Designing a nanobody against a Mucor plumbeus protein

The surface this nanobody covers is mostly loop, bordered by stretches of helix, and it mixes an exposed tryptophan and proline with small polar and charged side chains. It belongs to a reverse transcriptase zinc-binding domain-containing protein from the fungus Mucor plumbeus. All structures here are predicted, and every verdict on binding is computed from their interfaces rather than measured.

Target sequence: MSIYNSEFYQVNCLFCLQDSETIPHFFFFCPIKSSFWTQLIDEFLWPGTTIQDIQAALTTLNFERISVKPFCPYAPTVILIIAISELWKSHWRFVVDQIPFHPNIVVSATSAALKKRFAEDHLSDFQ

Starting nanobody: DVQLQASGGGSVQAGGSLRLSCVASQNILDTYSMGWYRQVPGSQRERVALIHKDETLYAGSVEGRFTISRDNAKNSIYLQMNNLKPEDSAVYYCRASRYREYWGQGTQVTVSS

Predicted structure:
């Protein structure tokens, strides 16, 4: 009869019990983070955009595979950079301040930040 | 798993036309986002045309010249490419995505001056 040594080192995700924490899991594939990205896609991006598309865009800084919904005024780069910033802030507010991570609230914060930046970028167009 | 078979590539003079076809192994056109991408050696694949149900979207460089379409009965999407330019020379790939992506094999398009 063989005896297993279970000396494996695991760093658990703070939000789910099943996965070891990795950079891809932290940002994209933890269920609560996936819920955030799914809602962000539904709000701003072309249907059929996957979380893997977003991961690839952010890791390679090549956004040519990311398309926005018809009549969306925001560039893909701006959407994704602001979105990951809001995700990051909300993650650490949970860790530090015990403020819950709610995907819908993080999407709303992303939308608000996009609106603010869009207004600022276009102030010079209205002389 | 979804299998995609792209065909219809070839050589043509500038100003000419080609029609690409992509056949899916399953009836997926109503639920998957479909599209055509292209790649030249040394570059990343770039978006050419997307279709989801009846909504379409084109890269600016091909708008007005290329038309994406679908035929649900044949589980197929098409790319009609008119007024071809040497810059359109690339390997063209079809893609299907919903929760994950599937790619067809590439088909070469070569446009000579």
């Amino acid at each position: 009869m063989s005896i297993y040594n279970s000396e494996f080192y695991q760093v658990n995700c703070l939000f789910c019990l099943q996965d070891s924490e990795t950079i891809p899991h932290f940002f994209f594939f933890c269920p609560i983070k996936s819920s955030f990205w799914t809602q962000l896609i539904d709000e701003f991006l072309w249907p059929g955009t996957t979380i893997q598309d977003i991961q690839a865009a952010l890791t390679t800084l090549n956004f040519e595979r990311i398309s926005v919904k018809p009549f969306c005024p925001y560039a893909p780069t701006v959407i994704l950079i602001i979105a990951i910033s809001e995700l990051w802030k909300s993650h650490w507010r949970f860790v530090v301040d015990q403020i819950p991570f709610h995907p819908n609230i993080v999407v709303s914060a992303t939308s608000a930040a996009l609106k603010k930046r869009f207004a600022e970028d276009h102030l010079s167009d209205f002389q | 798993d979804v299998q995609l078979q792209a065909s219809g590539g070839g050589s043509v003079q500038a100003g000419g036309s080609l029609r690409l076809s992509c056949v899916a192994s399953q009836n997926i056109l109503d639920t998957y986002s479909m599209g055509w991408y292209r790649q030249v050696p040394g570059s990343q694949r770039e978006r050419v045309a997307l279709i989801h149900k009846d909504e379409t979207l084109y890269a600016g460089s091909v708008e007005g010249r290329f038309t994406i379409s679908r035929d649900n009965a044949k589980n197929s999407i098409y790319l009609q490419m008119n007024n071809l330019k040497p810059e359109d020379s690339a390997v063209y790939y079809c893609r299907a995505s919903r929760y994950r992506e599937y790619w067809g094999q590439g088909t070469q398009v070569t446009v000579s001056s």

Residues are numbered sequentially along each chain, with no antibody numbering scheme. At the start, the binder's CDR1 and CDR2 loops gather around the target's Trp46 and Pro47, while CDR3 meets the target's Gly48, Asp53 and Arg65. Each step makes one or more swaps in the current lead, the best design so far, and is judged against it.

Step 1. What does R95M, in CDR3, do to the starting design? Result: It ranks worse. The binder's Arg95 forms a salt bridge with the target's Asp53, although it also lies near the like-charged Arg65. Methionine is long but neutral, and the variant cannot be placed on the target with confidence. The salt bridge is probably worth more than any relief from repulsion, and Arg95 stays.

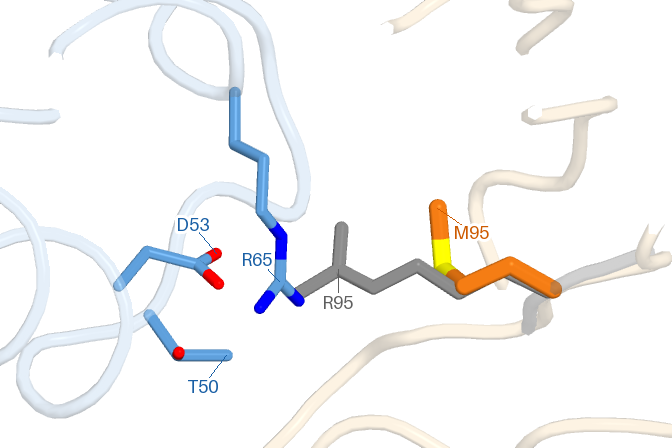
R95M is overlaid on the earlier design's pose near Thr50, Asp53 and Arg65, with the old side chain gray, the new one orange and target residues blue. Dashes in these pictures mark polar contacts in a single prediction; the text goes by what most predictions agree on, which may be fewer bonds.

Step 2. How do S33Y in CDR1, L50V in CDR2 and Y99N in CDR3 fare together? Result: The set is computed to be unfavorable. In the lead, Ser33 hydrogen-bonds to the target's Trp46 and the backbone of Pro47, Leu50 rests against Trp46, and Tyr99 only grazes Thr50. The variant has no reliable pose. Tyrosine may crowd the space serine fits, and valine may fall short of the ring, but neither swap is tested alone.

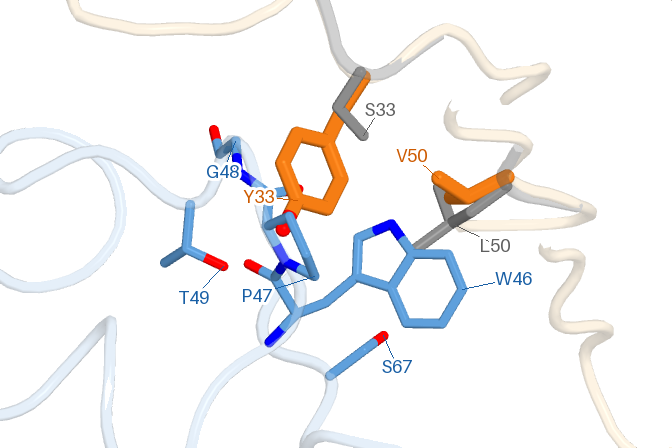
S33Y and L50V are overlaid on the earlier pose beside the target's Trp46, Pro47 and Gly48.

Step 3. What happens with L50T by itself? Result: The design ranks worse. The binder's Leu50 lays a nonpolar side chain against the target's Trp46, and with the shorter, more polar threonine the binding mode becomes uncertain. Together with the valine variant, this suggests that the position needs leucine's reach.

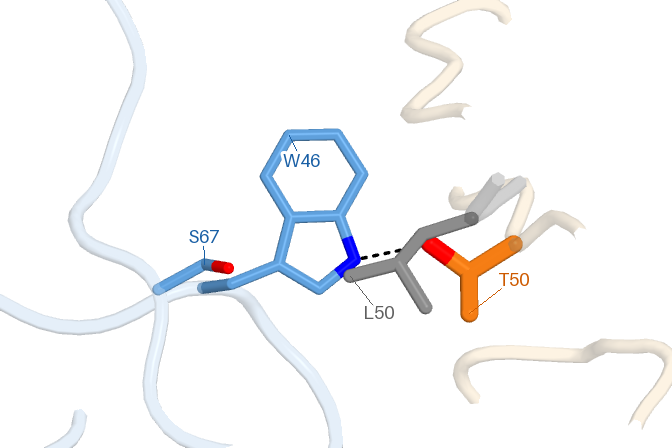
L50T is shown with the target's Trp46 and Ser67.

Step 4. How does S97L, in CDR3, compare? Result: This swap is computed to be unfavorable. The binder's Ser97 hydrogen-bonds to the backbone of the target's Gly48. Leucine cannot make that bond and needs more room, which may be why no dependable pose emerges. The starting design remains the lead.

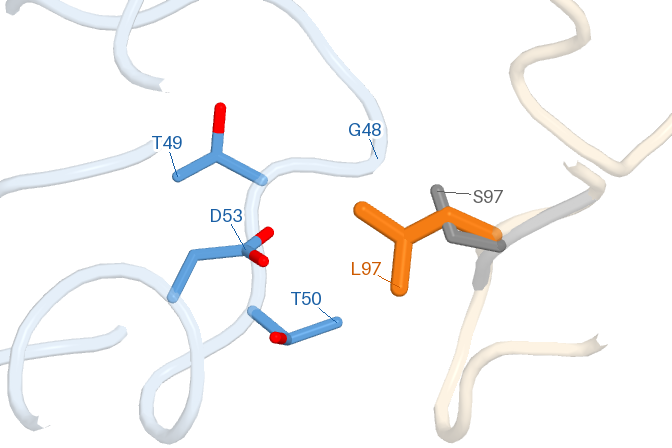
S97L is overlaid on the earlier pose near the target's Gly48, Thr49, Thr50 and Asp53.

Step 5. What comes of pairing L57S in CDR2 with Y99R in CDR3? Result: The pair ranks far better and becomes the current lead. Leu57 lies against the target's Trp46 and Ser67, and the smaller Ser57 keeps the Trp46 contact. Where Tyr99 only brushes Thr50, Arg99 reaches the target's Asp42 and forms a salt bridge. That new charge pairing is a plausible source of the gain, though the two swaps are not separated.

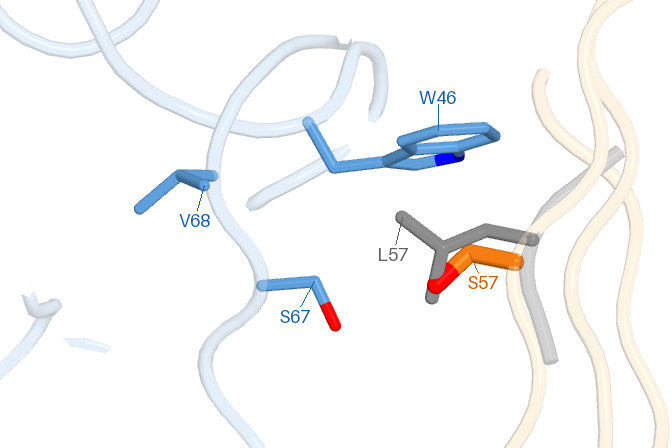
L57S is shown with the target's Trp46, Ser67 and Val68.

Step 6. How does the new lead respond to H52L and S57V in CDR2, plus S97N? Result: It ranks far worse. The binder's His52 sits against the target's Trp46 and Pro47, Ser57 touches Trp46, and Ser97 fits against Gly48 and bonds to its backbone. The variant finds no convincing placement. Losing the flat ring at 52 or enlarging either serine could be responsible, and all three swaps are dropped.

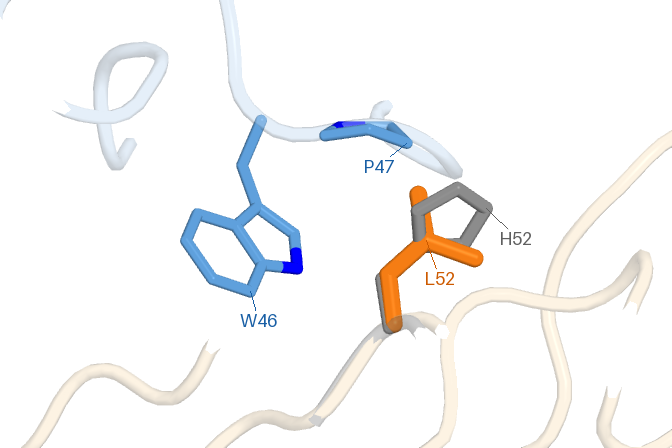
H52L is overlaid on the earlier pose beside the target's Trp46 and Pro47.

Step 7. What is the effect of S33L, S57D and R99M? Result: The combination is computed to be strongly unfavorable, and its pose is unresolved. Leucine cannot reproduce Ser33's hydrogen bonding to the target's Trp46 and Pro47, and methionine lacks the charge that pairs Arg99 with Asp42. Either loss could explain the drop, so little can be concluded about placing aspartate beside Trp46 at position 57.

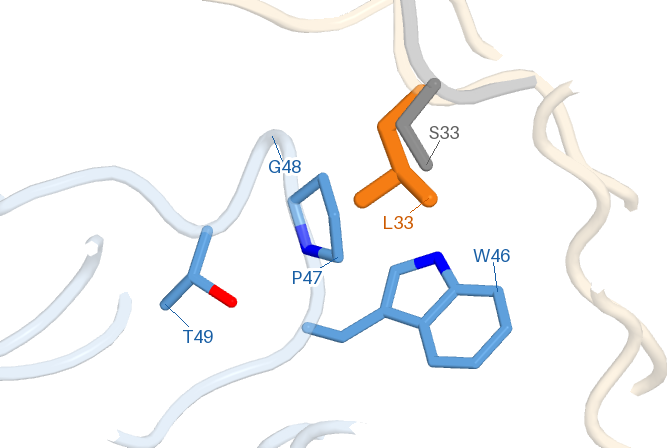
S33L is overlaid on the earlier pose with the target's Trp46, Pro47, Gly48 and Thr49.

Step 8. Where does T56V, in CDR2, leave the design? Result: It ranks about the same, so the lead is unchanged. Valine resembles threonine in shape but has no hydroxyl, and both merely skim the target's Trp46. Elsewhere, the binder's framework Arg47 settles against the target's Ser67, with no evident benefit.

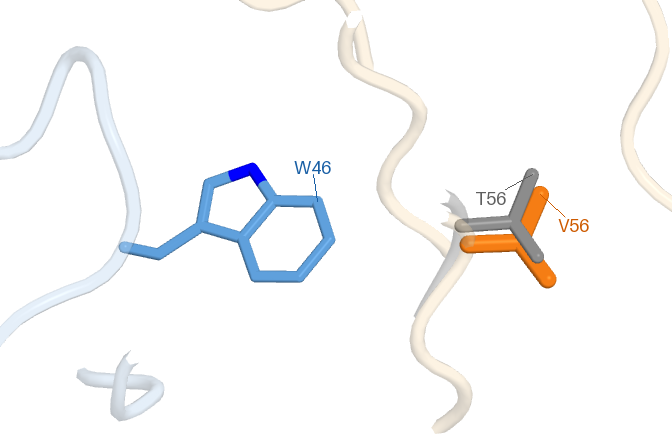
T56V is shown beside the target's Trp46.

Step 9. And T56I? Result: The swap is computed to be neutral and is not kept. Isoleucine is larger than the binder's Thr56, yet its contact with the target's Trp46 is just as faint. This position seems to lie at the rim of the interface, where extra nonpolar surface has little to cover.

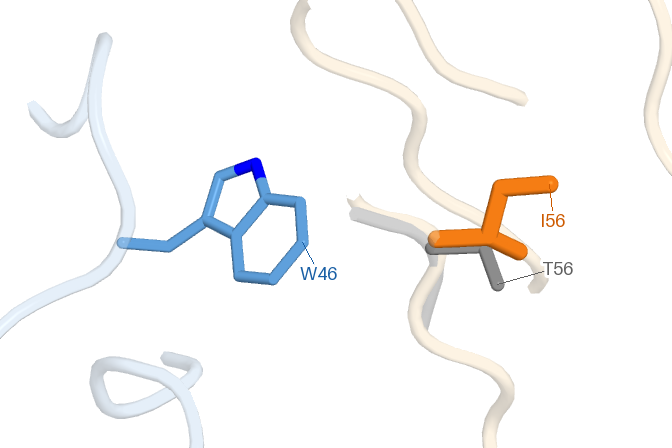
T56I is shown beside the target's Trp46.

Step 10. How do S33I and H52I perform together? Result: They rank far worse, with no trustworthy pose. The binder's Ser33 and His52 both meet the target's Trp46 and Pro47, the first through hydrogen bonds and the second through packing. Isoleucine offers neither a hydroxyl nor a ring, so it may suit neither place, though the blame cannot be divided.

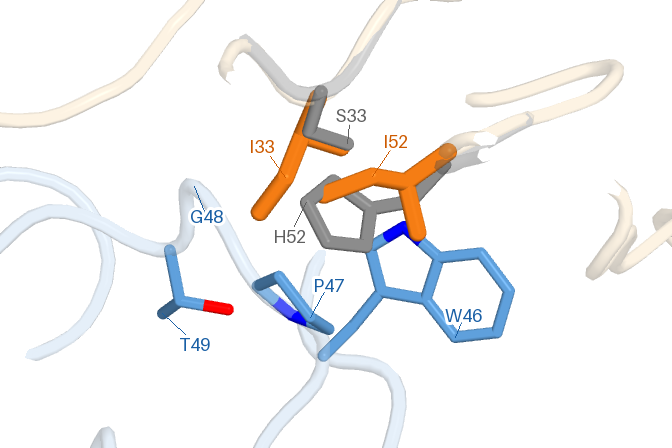
S33I and H52I are overlaid on the earlier pose near the target's Trp46, Pro47 and Gly48.

Step 11. What follows from R100D, a charge reversal in CDR3? Result: It is computed to be favorable and is carried forward in the current lead. Arginine and aspartate alike make only glancing contact with the target's Thr50. The gain belongs to this swap, but the contacts do not explain it.

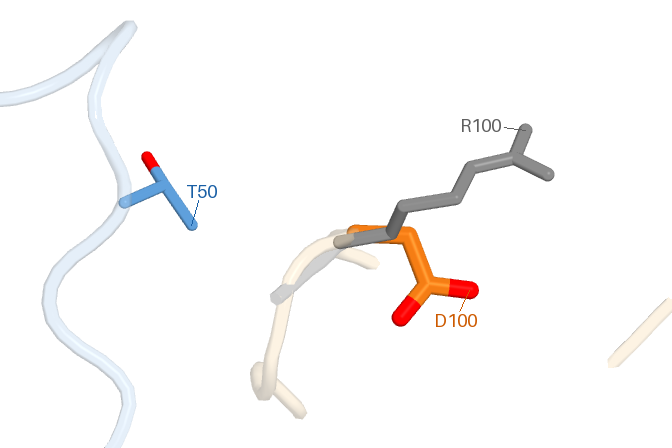
R100D is shown with the target's Thr50.

Step 12. How do T31E in CDR1 and H52Y compare with this lead? Result: The ranking is essentially level, and neither swap is kept. The binder's position 31 has no lasting target contact as threonine or glutamate. Tyr52 lies against the target's Trp46 and Pro47 just as His52 does, suggesting that one aromatic ring can stand in for another.

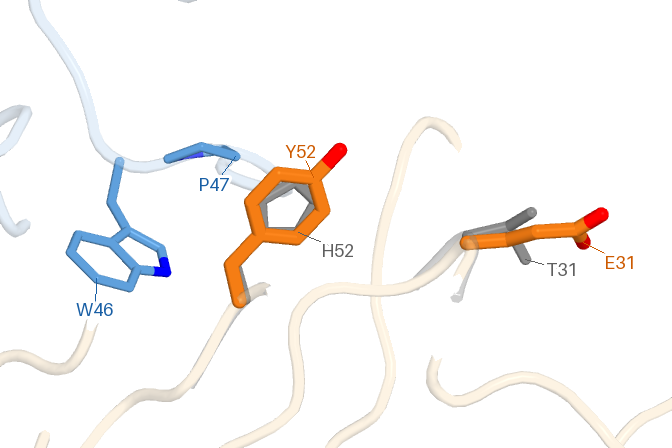
H52Y and T31E are shown with the target's Trp46 and Pro47.

Step 13. What about E55K in CDR2, with R98K and R99G in CDR3? Result: The trio is computed to be strongly unfavorable. Glu55 rests on the target's Trp46 and Pro70, whereas Lys55 keeps only Pro70. Arg98 skims Gly48, Thr49 and Thr50, and Lys98 only Gly48. Arg99, which in this lead's model just brushes Thr38, Asp42 and Thr50, becomes a glycine with only a faint Thr50 contact. The interface thins at all three positions, and the losses may add up.

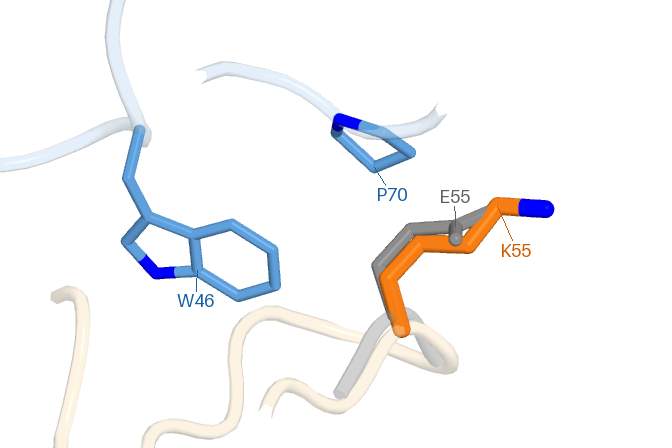
E55K is shown with the target's Trp46 and Pro70.

Step 14. What do H52Y, T56L and S57D, all in CDR2, do together? Result: The design ranks better, and all three enter the current lead. Tyr52 preserves histidine's packing against the target's Trp46 and Pro47, while Leu56 stays as marginal to Trp46 as threonine. Ser57 by now both touches Trp46 and hydrogen-bonds to Ser67, and Asp57 does likewise. The new contact is elsewhere: a backbone-to-backbone hydrogen bond between the binder's Arg47 and the target's Glu64. A subtle reseating may account for the gain, but no single swap can claim it.

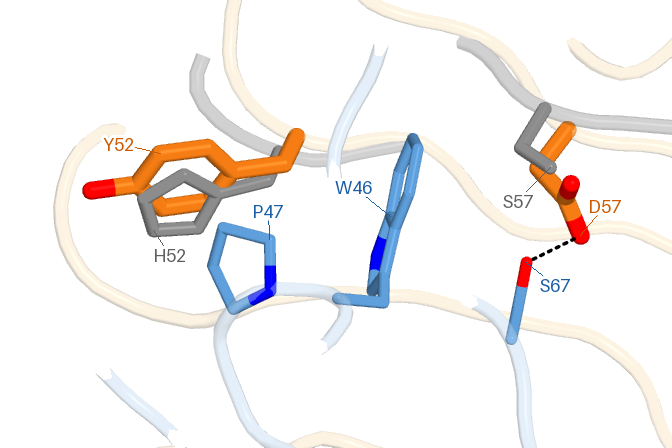
H52Y and S57D are shown with the target's Trp46, Pro47 and Ser67.

Step 15. How does the lead take E55K with D57G? Result: It ranks far worse, and the prediction fails to settle on a pose. Glycine has no side chain to replace Asp57's contact with the target's Trp46 or its bond to Ser67. Lysine reverses the charge of Glu55, which lies against Trp46 and Pro70. Both variants carrying Lys55 fall sharply, which casts suspicion on it without isolating it.

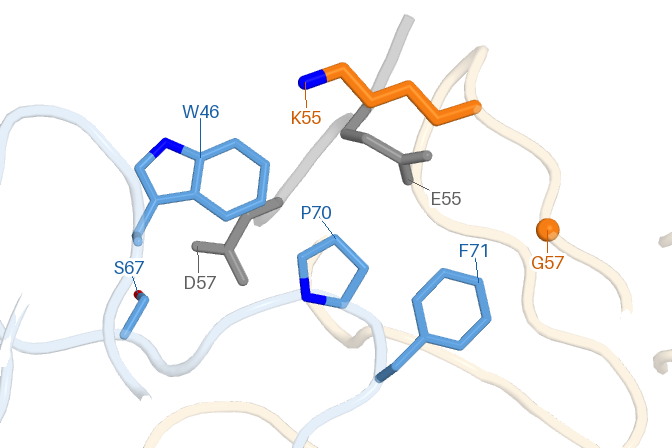
E55K and D57G are shown with the target's Trp46, Ser67, Pro70 and Phe71.

Step 16. What is the verdict on S33T, Y52L and D57S? Result: They are computed to be strongly unfavorable, leaving the binder's placement uncertain. Serine at 57 serves earlier leads and can bond to the target's Ser67 as aspartate does, so the other swaps are likelier causes. Threonine keeps Ser33's hydroxyl but adds a methyl group that may crowd Trp46 and Pro47, while leucine removes the ring that Tyr52 lays against them.

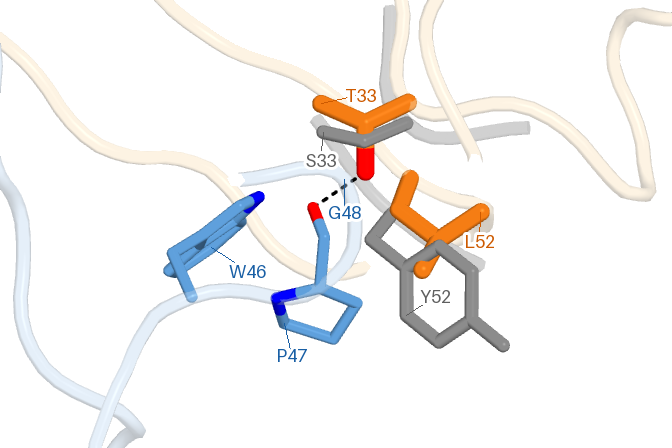
S33T and Y52L are shown with the target's Trp46, Pro47 and Gly48.

Step 17. How do I51Y in CDR2 and R99I fare? Result: The pair ranks worse and is set aside. The binder's position 51 hardly reaches the target's Trp46 as either residue. Arg99 forms a salt bridge with Asp42 in this lead, whereas Ile99 holds no stable contact. That loss is the likelier cause, although tyrosine could also disturb the nanobody's own packing.

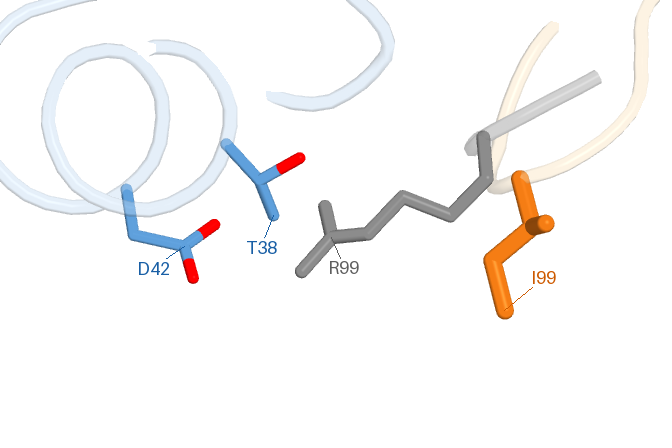
R99I is shown with the target's Thr38 and Asp42.

The best design overall comes from step 14 and differs from the start by H52Y, T56L, L57D, Y99R and R100D. It ranks far better than the starting nanobody, and its predicted interface is moderately confident.

Final nanobody: DVQLQASGGGSVQAGGSLRLSCVASQNILDTYSMGWYRQVPGSQRERVALIYKDELDYAGSVEGRFTISRDNAKNSIYLQMNNLKPEDSAVYYCRASRRDEYWGQGTQVTVSS

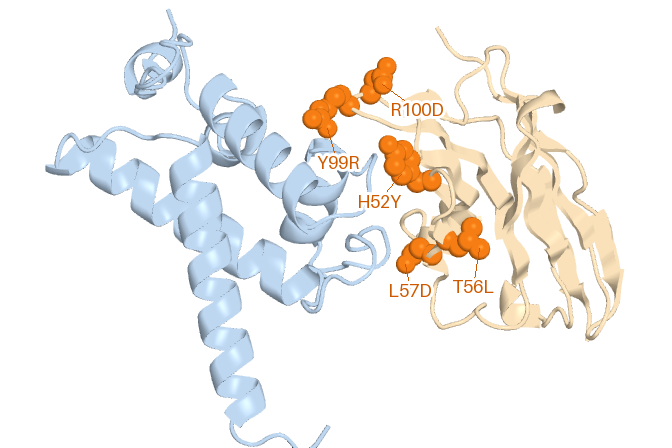
The whole final complex shows the target in pale blue and the binder in pale orange, with side chains that differ from the start as orange spheres.

The predictions favor a binder that surrounds the target's Trp46 and Pro47. On the binder, that means a small hydrogen-bonding serine at 33, leucine at 50, an aromatic histidine or tyrosine at 52, glutamate at 55, and aspartate or serine at 57 to reach the target's Ser67. In CDR3 they favor serine at 97 against the backbone of Gly48, and arginines at 95 and 99 facing the target's Asp53 and Asp42. Aspartate is preferred to arginine at 100 for reasons that remain unclear, while position 56 accepts several side chains.

The clearest things to avoid, each computed to be unfavorable alone, are methionine at 95, threonine at 50 and leucine at 97. Larger residues at 33, aliphatic ones at 52, lysine at 55 and neutral replacements for Arg99 also accompany poorer predictions, though only in combination with other swaps.